Mutating a nanobody against an Ascarididae MSP domain-containing protein

The target was an MSP domain-containing protein from Ascarididae, with this sequence: MPAAGGVSTHTLSNPSGVRLAFKVKSTNNNEYRLRPVYGFVEATGNSPLEITRSAGPPKNDKLVIQFKEAAADASDAAPLFKEGALLGELTLPLNAA

The starting nanobody, numbered sequentially along its chain like the target, was: QVQLVESGGGLVQAGGSLRLSCAASGSINSLSPMGWYRQAPGKQRELVAAILNERYPEYADSVKGRFTISRDNAKNTVYLQMNSLKPGDTAVYYCNLERLGLTGGGSYWGQGTQVTVSS

Co-folded model of the target and the binder:
């Protein structure tokens, strides 16, 4: 992510044969906006993720993406994250520059 | 990154069994499916089986009911139990990890282990 701020578009890739629901968080919601916060990624599919950062000095922030299995007929991801165990979690650095 | 080391290949008579193992090292998580592909001479590499976490196996039609994939996340190891082997199962078997990721995931492969099924 550039220190001068801006918008970057990323691709969340699901290489598995399982449809997944996801929830995206950052450790610094004051400087980062994430779109979408909830969504689905199809088996062997991809989903776009837009990250917008306000200008500021580089920091050691992190992006956290939580995952759950999603039924084929699920239409809303948000309720899936209110309770229950996660399938897994991905943590990525946001200040690589 | 990720290193994958296969073991357990060899020569076996038709109808026999083998168990393949693949130990992974490096940055691995349960969201990155692991599995096995195979390639016979003159053929394209094909999926045999894959598993997400320890819970969601998938299989090629040609091996369903004969092969079982399992994964031990604590040991970062995936196993393929191959039963009722046929000469058509003869191939080099490759361990694979497909990293679930944000821009720039990756595909990682072992060196391959030969499985030969004699009639």
């Amino acid at each position: 992510m550039p220190a001068a701020g801006g918008v970057s578009t990323h691709t969340l890739s699901n290489p598995s044969g399982v449809r997944l629901a996801f929830k995206v968080k950052s450790t610094n919601n004051n400087e980062y906006r994430l779109r979408p916060v909830y969504g689905f990624v199809e088996a062997t599919g991809n989903s776009p993720l837009e990250i917008t950062r306000s200008a500021g000095p580089p920091k050691n922030d992190k992006l956290v993406i939580q995952f759950k299995e999603a039924a084929a007929d699920a239409s809303d991801a948000a309720p899936l994250f209110k309770e229950g165990a996660l399938l897994g979690e991905l943590t990525l650095p946001l200040n690589a520059a | 990154q990720v290193q994958l080391v296969e073991s357990g290949g060899g020569l076996v008579q038709a109808g026999g069994s083998l168990r393949l193992s693949c130990a992974a090292s490096g940055s691995i998580n349960s969201l990155s499916p692991m599995g096995w592909y195979r390639q016979a001479p003159g053929k394209q590499r094909e999926l045999v089986a894959a598993i997400l976490n320890e819970r969601y196996p998938e299989y090629a039609d040609s091996v369903k009911g004969r092969f079982t994939i399992s994964r031990d996340n604590a040991k970062n190891t995936v196993y393929l139990q191959m039963n009722s082997l046929k000469p058509g199962d003869t191939a080099v078997y490759y361990c694979n990890l497909e990293r679930l990721g944000l821009t720039g995931g990756g595909s990682y492969w072992g060196q391959g282990t030969q499985v030969t099924v004699s009639s």

All structures and binding effects described here were predicted by computation, and none was measured in an experiment.

Round 1 tried Leu52→Asn/Leu102→Ile, giving what was predicted to be a far worse binder. In the starting design, Leu52 in CDR2 lay against the target's Ser16, Val18 and Leu87, while Leu102 in CDR3 sat among the target's His10, Leu12, Leu49 and Leu92. The variant could not be placed reliably on the target. Either added polarity at 52 or altered branching at 102 may have spoiled a largely hydrophobic fit, and the starting design remained the current lead.

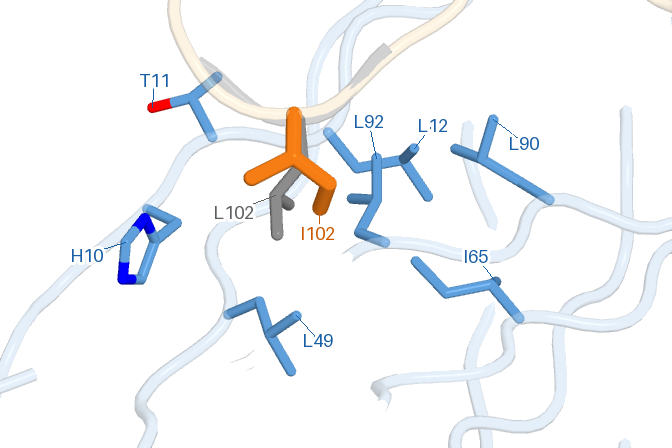
Leu102→Ile is shown near target His10, Leu12, Leu49 and Leu92, with the old side chain gray, the new one orange and target residues blue. Here and below, any dashes link polar atoms that lie close in one sampled model; only those that persist from model to model count as bonds in the text.

In round 2, the predicted affinity of the Leu100→Tyr variant came out far behind that of the current lead. Leu100 in CDR3 had rested against the target's Pro15 and Phe67, and with tyrosine no dependable complex emerged. Because this mutation came alone, it suggested that the site had little room for a large ring with a polar tip.

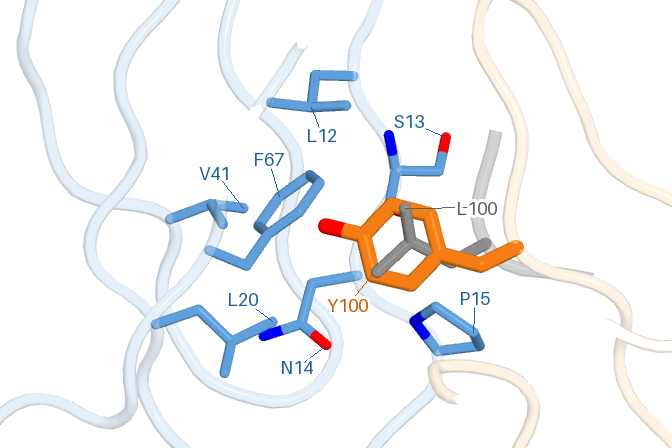
Leu100→Tyr is shown with target Pro15, Leu20 and Phe67.

After Leu31→Asn/Leu52→Asp in round 3, the computed affinity was far lower. Leu31 in CDR1 had contacted the target's Phe67, Leu87, Gly88 and Glu89, sharing Leu87 with the binder's Leu52. Replacing both leucines with polar residues left the binding arrangement uncertain, plausibly because neither replacement could cover that greasy surface.

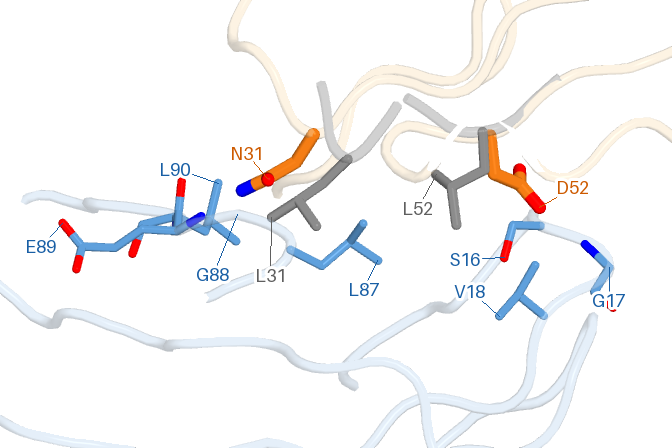
Leu31→Asn/Leu52→Asp is laid onto the earlier design's pose, beside target Ser16, Val18, Leu87 and Glu89.

For round 4, the model estimated that Leu31→Glu/Leu102→Asn greatly diminished binding. These mutations removed the leucines facing the target's Phe67 and its pocket around Leu12, and no convincing placement was found. Burying charged or polar groups costs them their bonds to water, which could have mattered at either site.

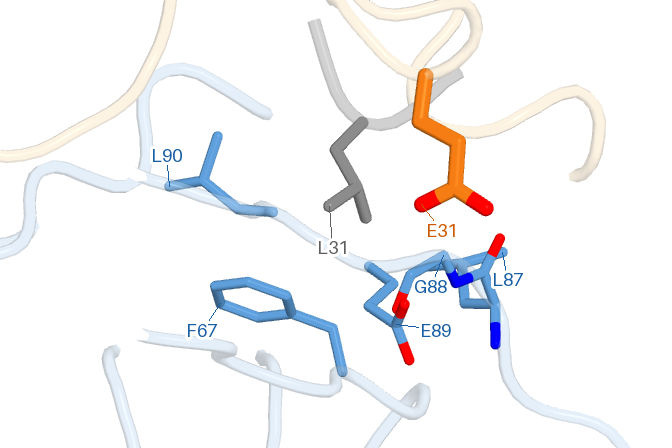
Leu31→Glu is laid onto the earlier design's pose, beside target Phe67, Leu87 and Glu89.

For the Leu52→Gly variant of round 5, the interface was predicted to bind worse. The nanobody adopted a different pose, in which Gly52 only grazed the target's Val18 and Glu69. Glycine has no side chain, so the result suggested that leucine's contacts had helped hold the binder in position. The starting design was still the current lead.

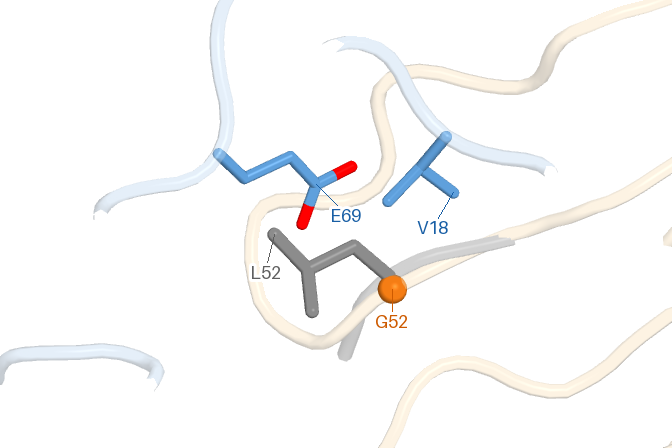
Leu52→Gly is shown near target Val18 and Glu69, with the old binder laid onto the new pose.

Round 6 tried Leu100→Ile/Thr103→Asp, giving a predicted better binder that became the current lead. Ile100 kept leucine's contacts with the target's Pro15 and Phe67. Further along CDR3, Thr103 had only brushed the target's His10 and Thr11. Asp103 lay against His10, hydrogen-bonded to it and bonded to the backbone of Thr11, including a backbone-to-backbone link. This firmer attachment to a target strand was a plausible source of the gain, although neither mutation was tested alone.

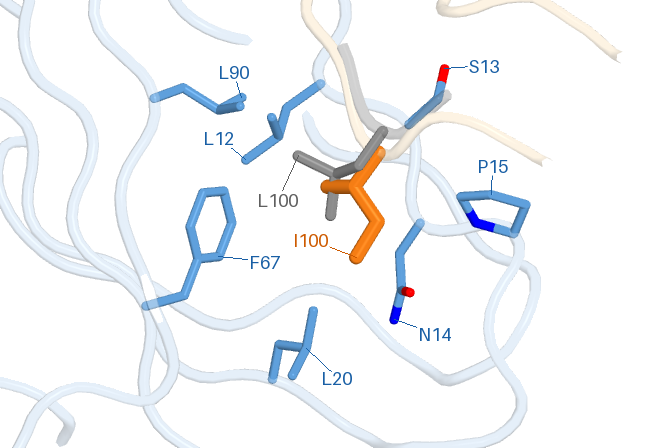
Leu100→Ile is shown with target Pro15, Leu20 and Phe67.

In round 7, the modelled affinity of the Pro33→Ser/Tyr56→His variant came out ahead of the current lead's, and both mutations were carried forward. Ser33 in CDR1 kept proline's contact with the target's Ser16 but lost Pro15. His56 in CDR2, like tyrosine, touched the target's Val18 and Glu69 and hydrogen-bonded to the latter. Elsewhere, binder Glu58 gained a hydrogen bond to the backbone of target Gly17, binder Ile100 reached target Leu20, and binder Asn53 lost its bond to the backbone of target Leu87. The smaller ring may have let the loops settle differently, but this round could not separate the mutations.

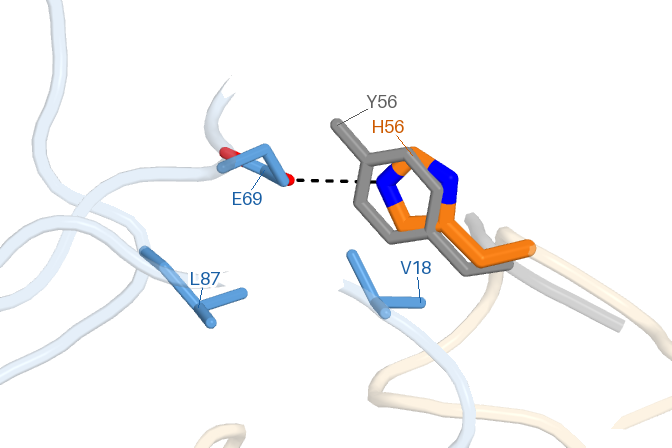
Tyr56→His is shown with target Val18, Glu69 and Leu87.

After Ser30→Thr/Leu52→Arg in round 8, the expected affinity was far lower. Ser30 in CDR1 had been hydrogen-bonded to the backbone of the target's Leu87, and the variant had no trustworthy pose. A long, charged arginine seemed a poor match for leucine's place beside target Val18 and Leu87, though threonine's extra methyl group may also have interfered.

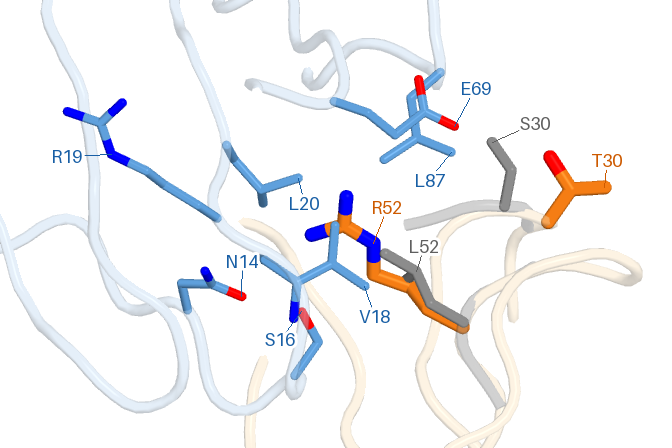
Ser30→Thr/Leu52→Arg is laid onto the earlier design's pose, beside target Ser16, Val18 and Leu87.

For round 9, the model estimated that Gly104→Leu diminished binding. Gly104 in CDR3 had made glancing contact with the target's Ser13, whereas leucine found no lasting partner, and binder Asn53 lost contact with target Leu87. The added hydrophobic bulk apparently had nothing to bury itself against.

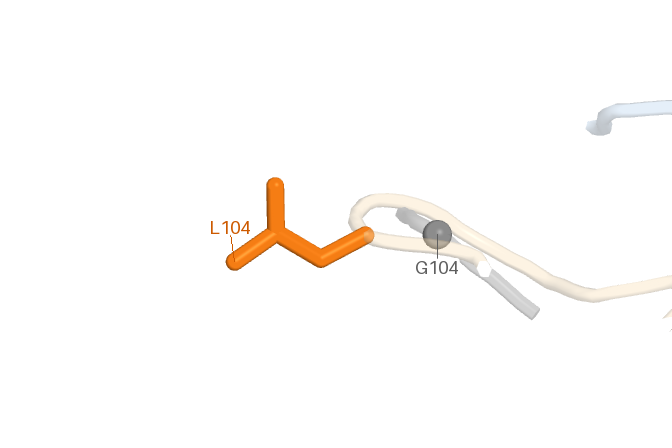
Gly104→Leu is shown with no target residue close enough to be drawn.

For the Ser33→Pro variant of round 10, the interface was predicted to bind better, making it the current lead. The restored proline touched the target's Ser16, as serine had, while binder Asn53 exchanged its contact with target Leu87 for a hydrogen bond to target Glu69. Proline's rigidity may have steadied the loops. The design now differed from that of round 6 only by His56, which pointed to histidine as the helpful half of round 7.

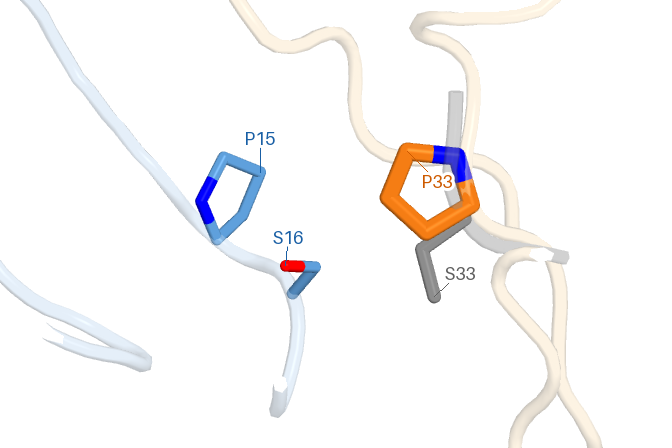
Ser33→Pro is shown with target Pro15 and Ser16.

Round 11 tried Gly101→Trp/Leu102→Phe, giving a far worse binder by prediction. Trp101 preserved the backbone hydrogen bond between CDR3 and the target's Ser13. Phe102 retained leucine's contacts with the target's His10, Leu49, Ile65 and Leu92, but traded Leu12 for Leu63. With so much preserved, the contacts did not explain the size of the drop, though either large ring might have strained the fit.

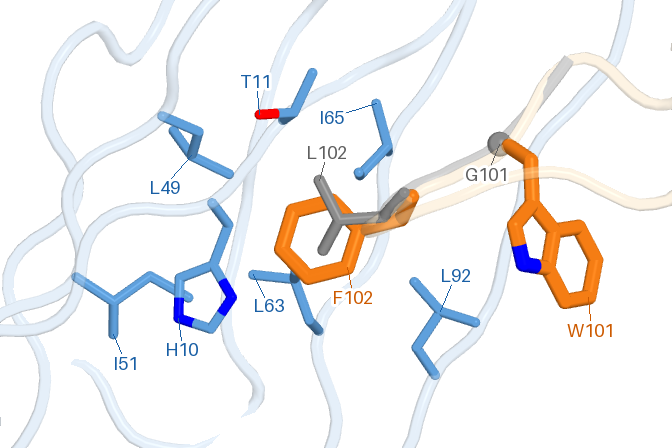
Gly101→Trp/Leu102→Phe is shown with target His10, Leu49, Leu63, Ile65 and Leu92.

In round 12, the computed affinity of the Glu98→Ile/Leu102→Tyr variant fell far behind that of the current lead. Glu98 in CDR3 had leaned on the target's Pro15, and the variant could not be positioned with confidence. Tyrosine would have brought both bulk and a hydroxyl group into the mostly nonpolar pocket that held Leu102. That was a likely penalty, but it could not be separated from the loss of glutamate.

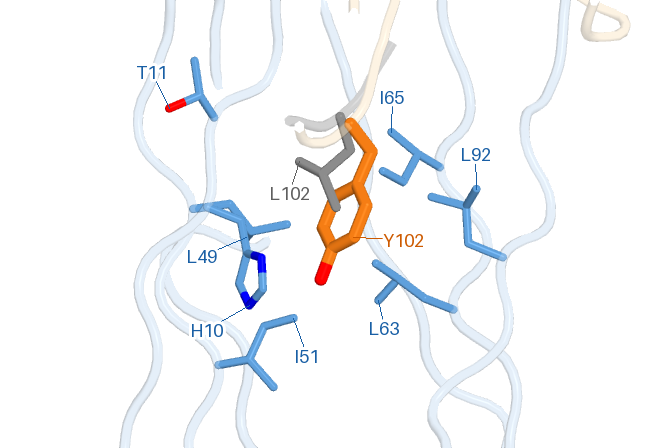
Leu102→Tyr is shown with target His10, Leu49, Ile65 and Leu92.

After Glu98→Gln/Ile100→Thr in round 13, the predicted affinity was much lower. Both new residues still touched the target's Pro15, now joined by binder Pro33. However, Thr100 no longer reached the target's Leu20 and Phe67, and binder Leu102 lost target Ile65. Threonine is branched like isoleucine but smaller and polar, so lost hydrophobic contact was a reasonable explanation, although removing the charge at 98 may have contributed.

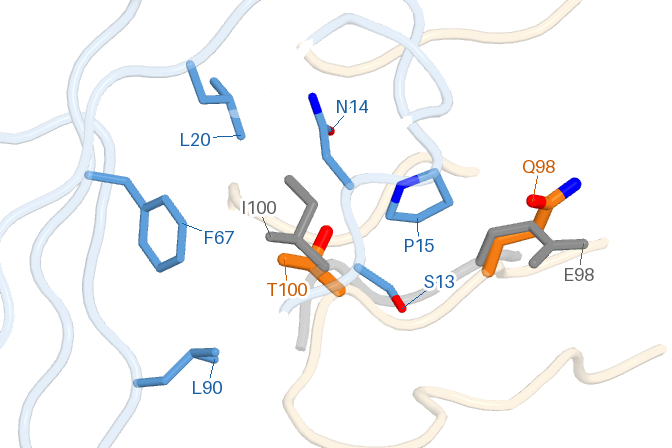
Glu98→Gln/Ile100→Thr is shown with target Pro15, Leu20 and Phe67.

For round 14, the model estimated that Gly101→Met/Asp103→Thr sharply diminished binding. Met101 kept the backbone bond to the target's Ser13. Thr103 kept the hydrogen bonds to the target's His10 and Thr11, but no longer nestled against His10. That modest change hardly accounted for the result, leaving methionine's bulk and the loss of aspartate's charge as possible causes.

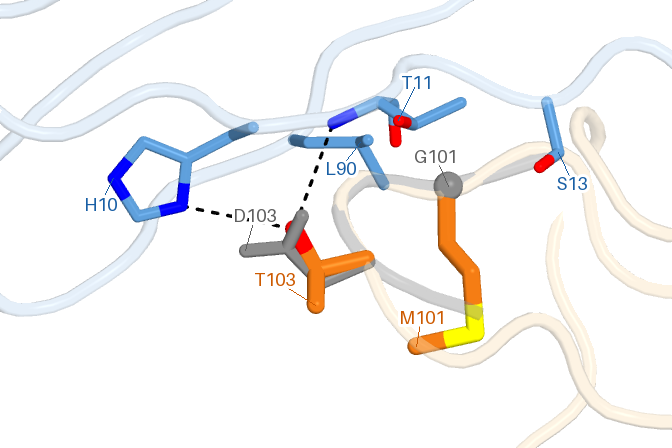
Gly101→Met/Asp103→Thr is shown with target His10, Thr11, Ser13 and Leu90.

For the Gly101→Ser variant of round 15, the interface was predicted to bind about the same, and the current lead kept its glycine. The bond to the target's Ser13 survived again, as a link between backbones needs no particular side chain. Position 101 thus appeared to tolerate a small residue without gaining from it.

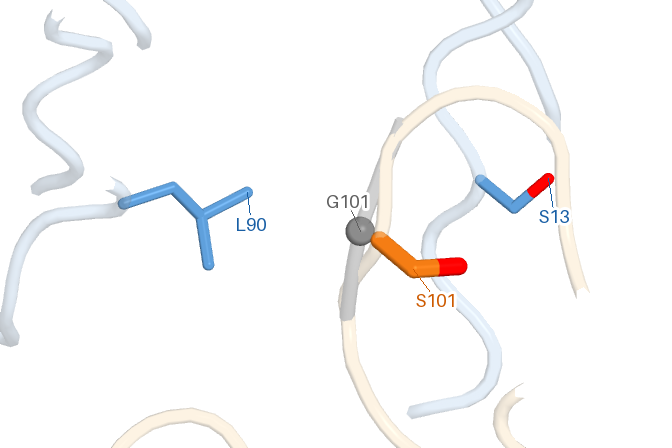
Gly101→Ser is shown with target Ser13 and Leu90.

Round 16 tried Ser30→Ile/Leu52→Phe, which was modelled as a far worse binder. Ile30 lost serine's hydrogen bond to the backbone of the target's Leu87 and only skimmed that residue. Phe52 added the target's Leu20 and Leu87 to leucine's contacts with Ser16 and Val18, and binder Pro33 gained target Pro15. Yet the binder's Leu31 and Ile100 lost target Leu90 and Leu20, respectively, and its Asn53 lost the bond to target Glu69. The ring may have won its contacts by displacing its neighbours, though the change at 30 could also have been responsible.

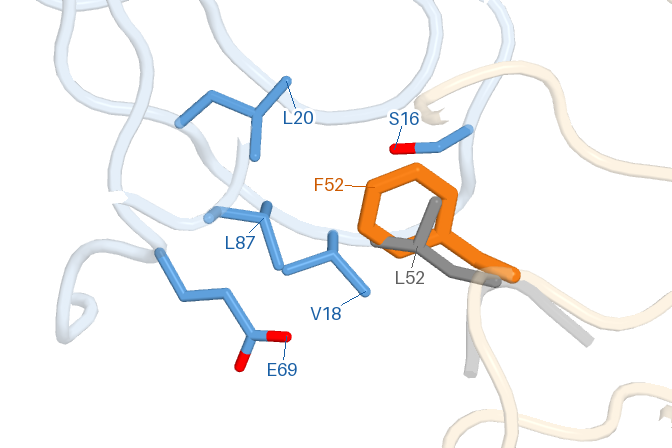
Leu52→Phe is shown with target Ser16, Val18, Leu20 and Leu87.

In round 17, the predicted affinity of the Asn29→Arg variant came out far behind the current lead's. Asn29 in CDR1 had lightly touched the target's Leu90, while arginine made no persistent contact. Binder Ser30 moved its hydrogen bond from the backbone of target Leu87 to that of Glu89, binder Asn53 lost its bond to target Glu69, and binder Ile100 lost target Leu20. A mutation at the rim had apparently disturbed all three binding loops.

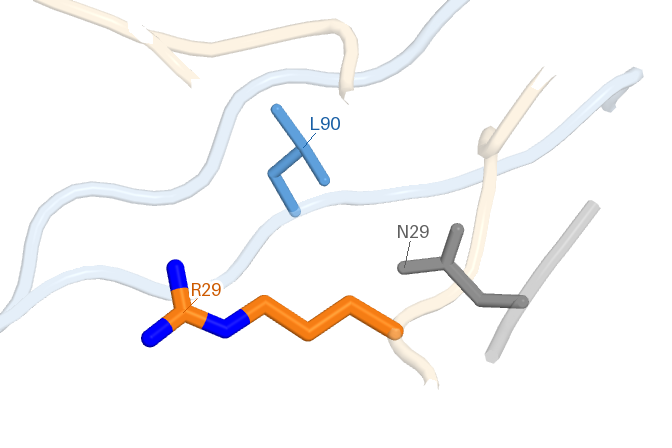
Asn29→Arg is shown with target Leu90.

After Ser32→Asn/Gly104→Pro in round 18, the computed affinity was higher, and both mutations were kept. Position 32 in CDR1 had no stable target contact before or after. Pro104 rested against the target's Ser13, where glycine had by then made no consistent contact. Binder Ser30 also settled against target Leu87, while binder Ile100 lost target Pro15. Unlike the leucine tried at 104, proline may have stiffened the loop while staying close to the target, but an indirect contribution from Asn32 could not be excluded.

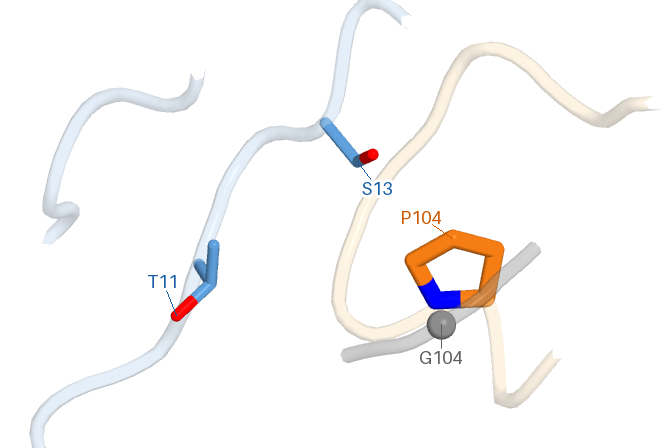
Gly104→Pro is shown with target Thr11 and Ser13.

This design was the best overall and was predicted to bind far better than the starting nanobody. It carried Ser32→Asn/Tyr56→His/Leu100→Ile/Thr103→Asp/Gly104→Pro, and its interface was modelled with confidence. Its sequence was: QVQLVESGGGLVQAGGSLRLSCAASGSINSLNPMGWYRQAPGKQRELVAAILNERHPEYADSVKGRFTISRDNAKNTVYLQMNSLKPGDTAVYYCNLERIGLDPGGSYWGQGTQVTVSS

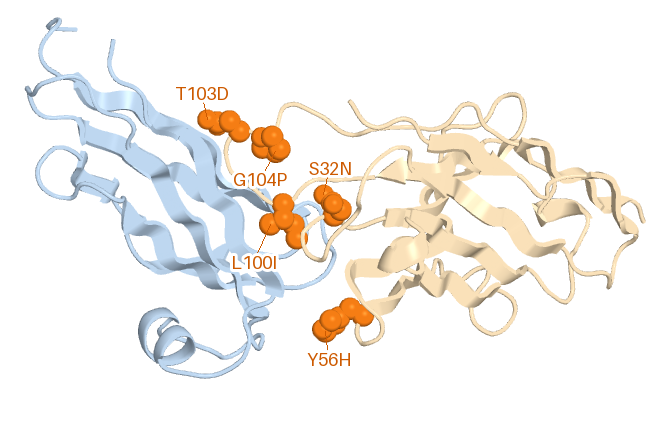
The whole final complex is shown with the target pale blue, the binder pale orange and the side chains that differ from the start as orange spheres.

Against this target, the predictions favored a core of medium-sized aliphatic side chains. The binder's Leu102 occupied the target pocket formed by His10, Leu12, Leu49, Ile65 and Leu92, and its Ile100 met target Leu20 and Phe67. Its Leu31 covered target Phe67 and the stretch from Leu87 to Leu90, while its Leu52 lay against target Ser16, Val18 and Leu87.

Around that core, the predictions favored hydrogen bonds and restrained loops. In CDR3, this meant glycine or serine at 101 bonding to the backbone of target Ser13, aspartate at 103 engaging target His10 and Thr11, and proline at 104, with Glu98 retained beside target Pro15. In CDR1, Ser30 bonded to the backbone of target Leu87, and proline was preferred to serine at 33. In CDR2, histidine was preferred to tyrosine at 56, and the target's Glu69 was met by hydrogen bonds from binder Asn53 and His56 and a salt bridge from binder Arg55.

The clearest things to avoid, because they were tested alone, were glycine at binder position 52, tyrosine at 100, leucine at 104 and arginine at 29. With less certainty, since the mutations came in pairs, the predictions also disfavored polar or charged residues at the core positions, aromatic rings at 52 and 102, branched replacements for Ser30, isoleucine at 102 and bulky residues at 101. Overall, they favored keeping the core aliphatic and about the size of leucine while refining the polar contacts and loop shape around it.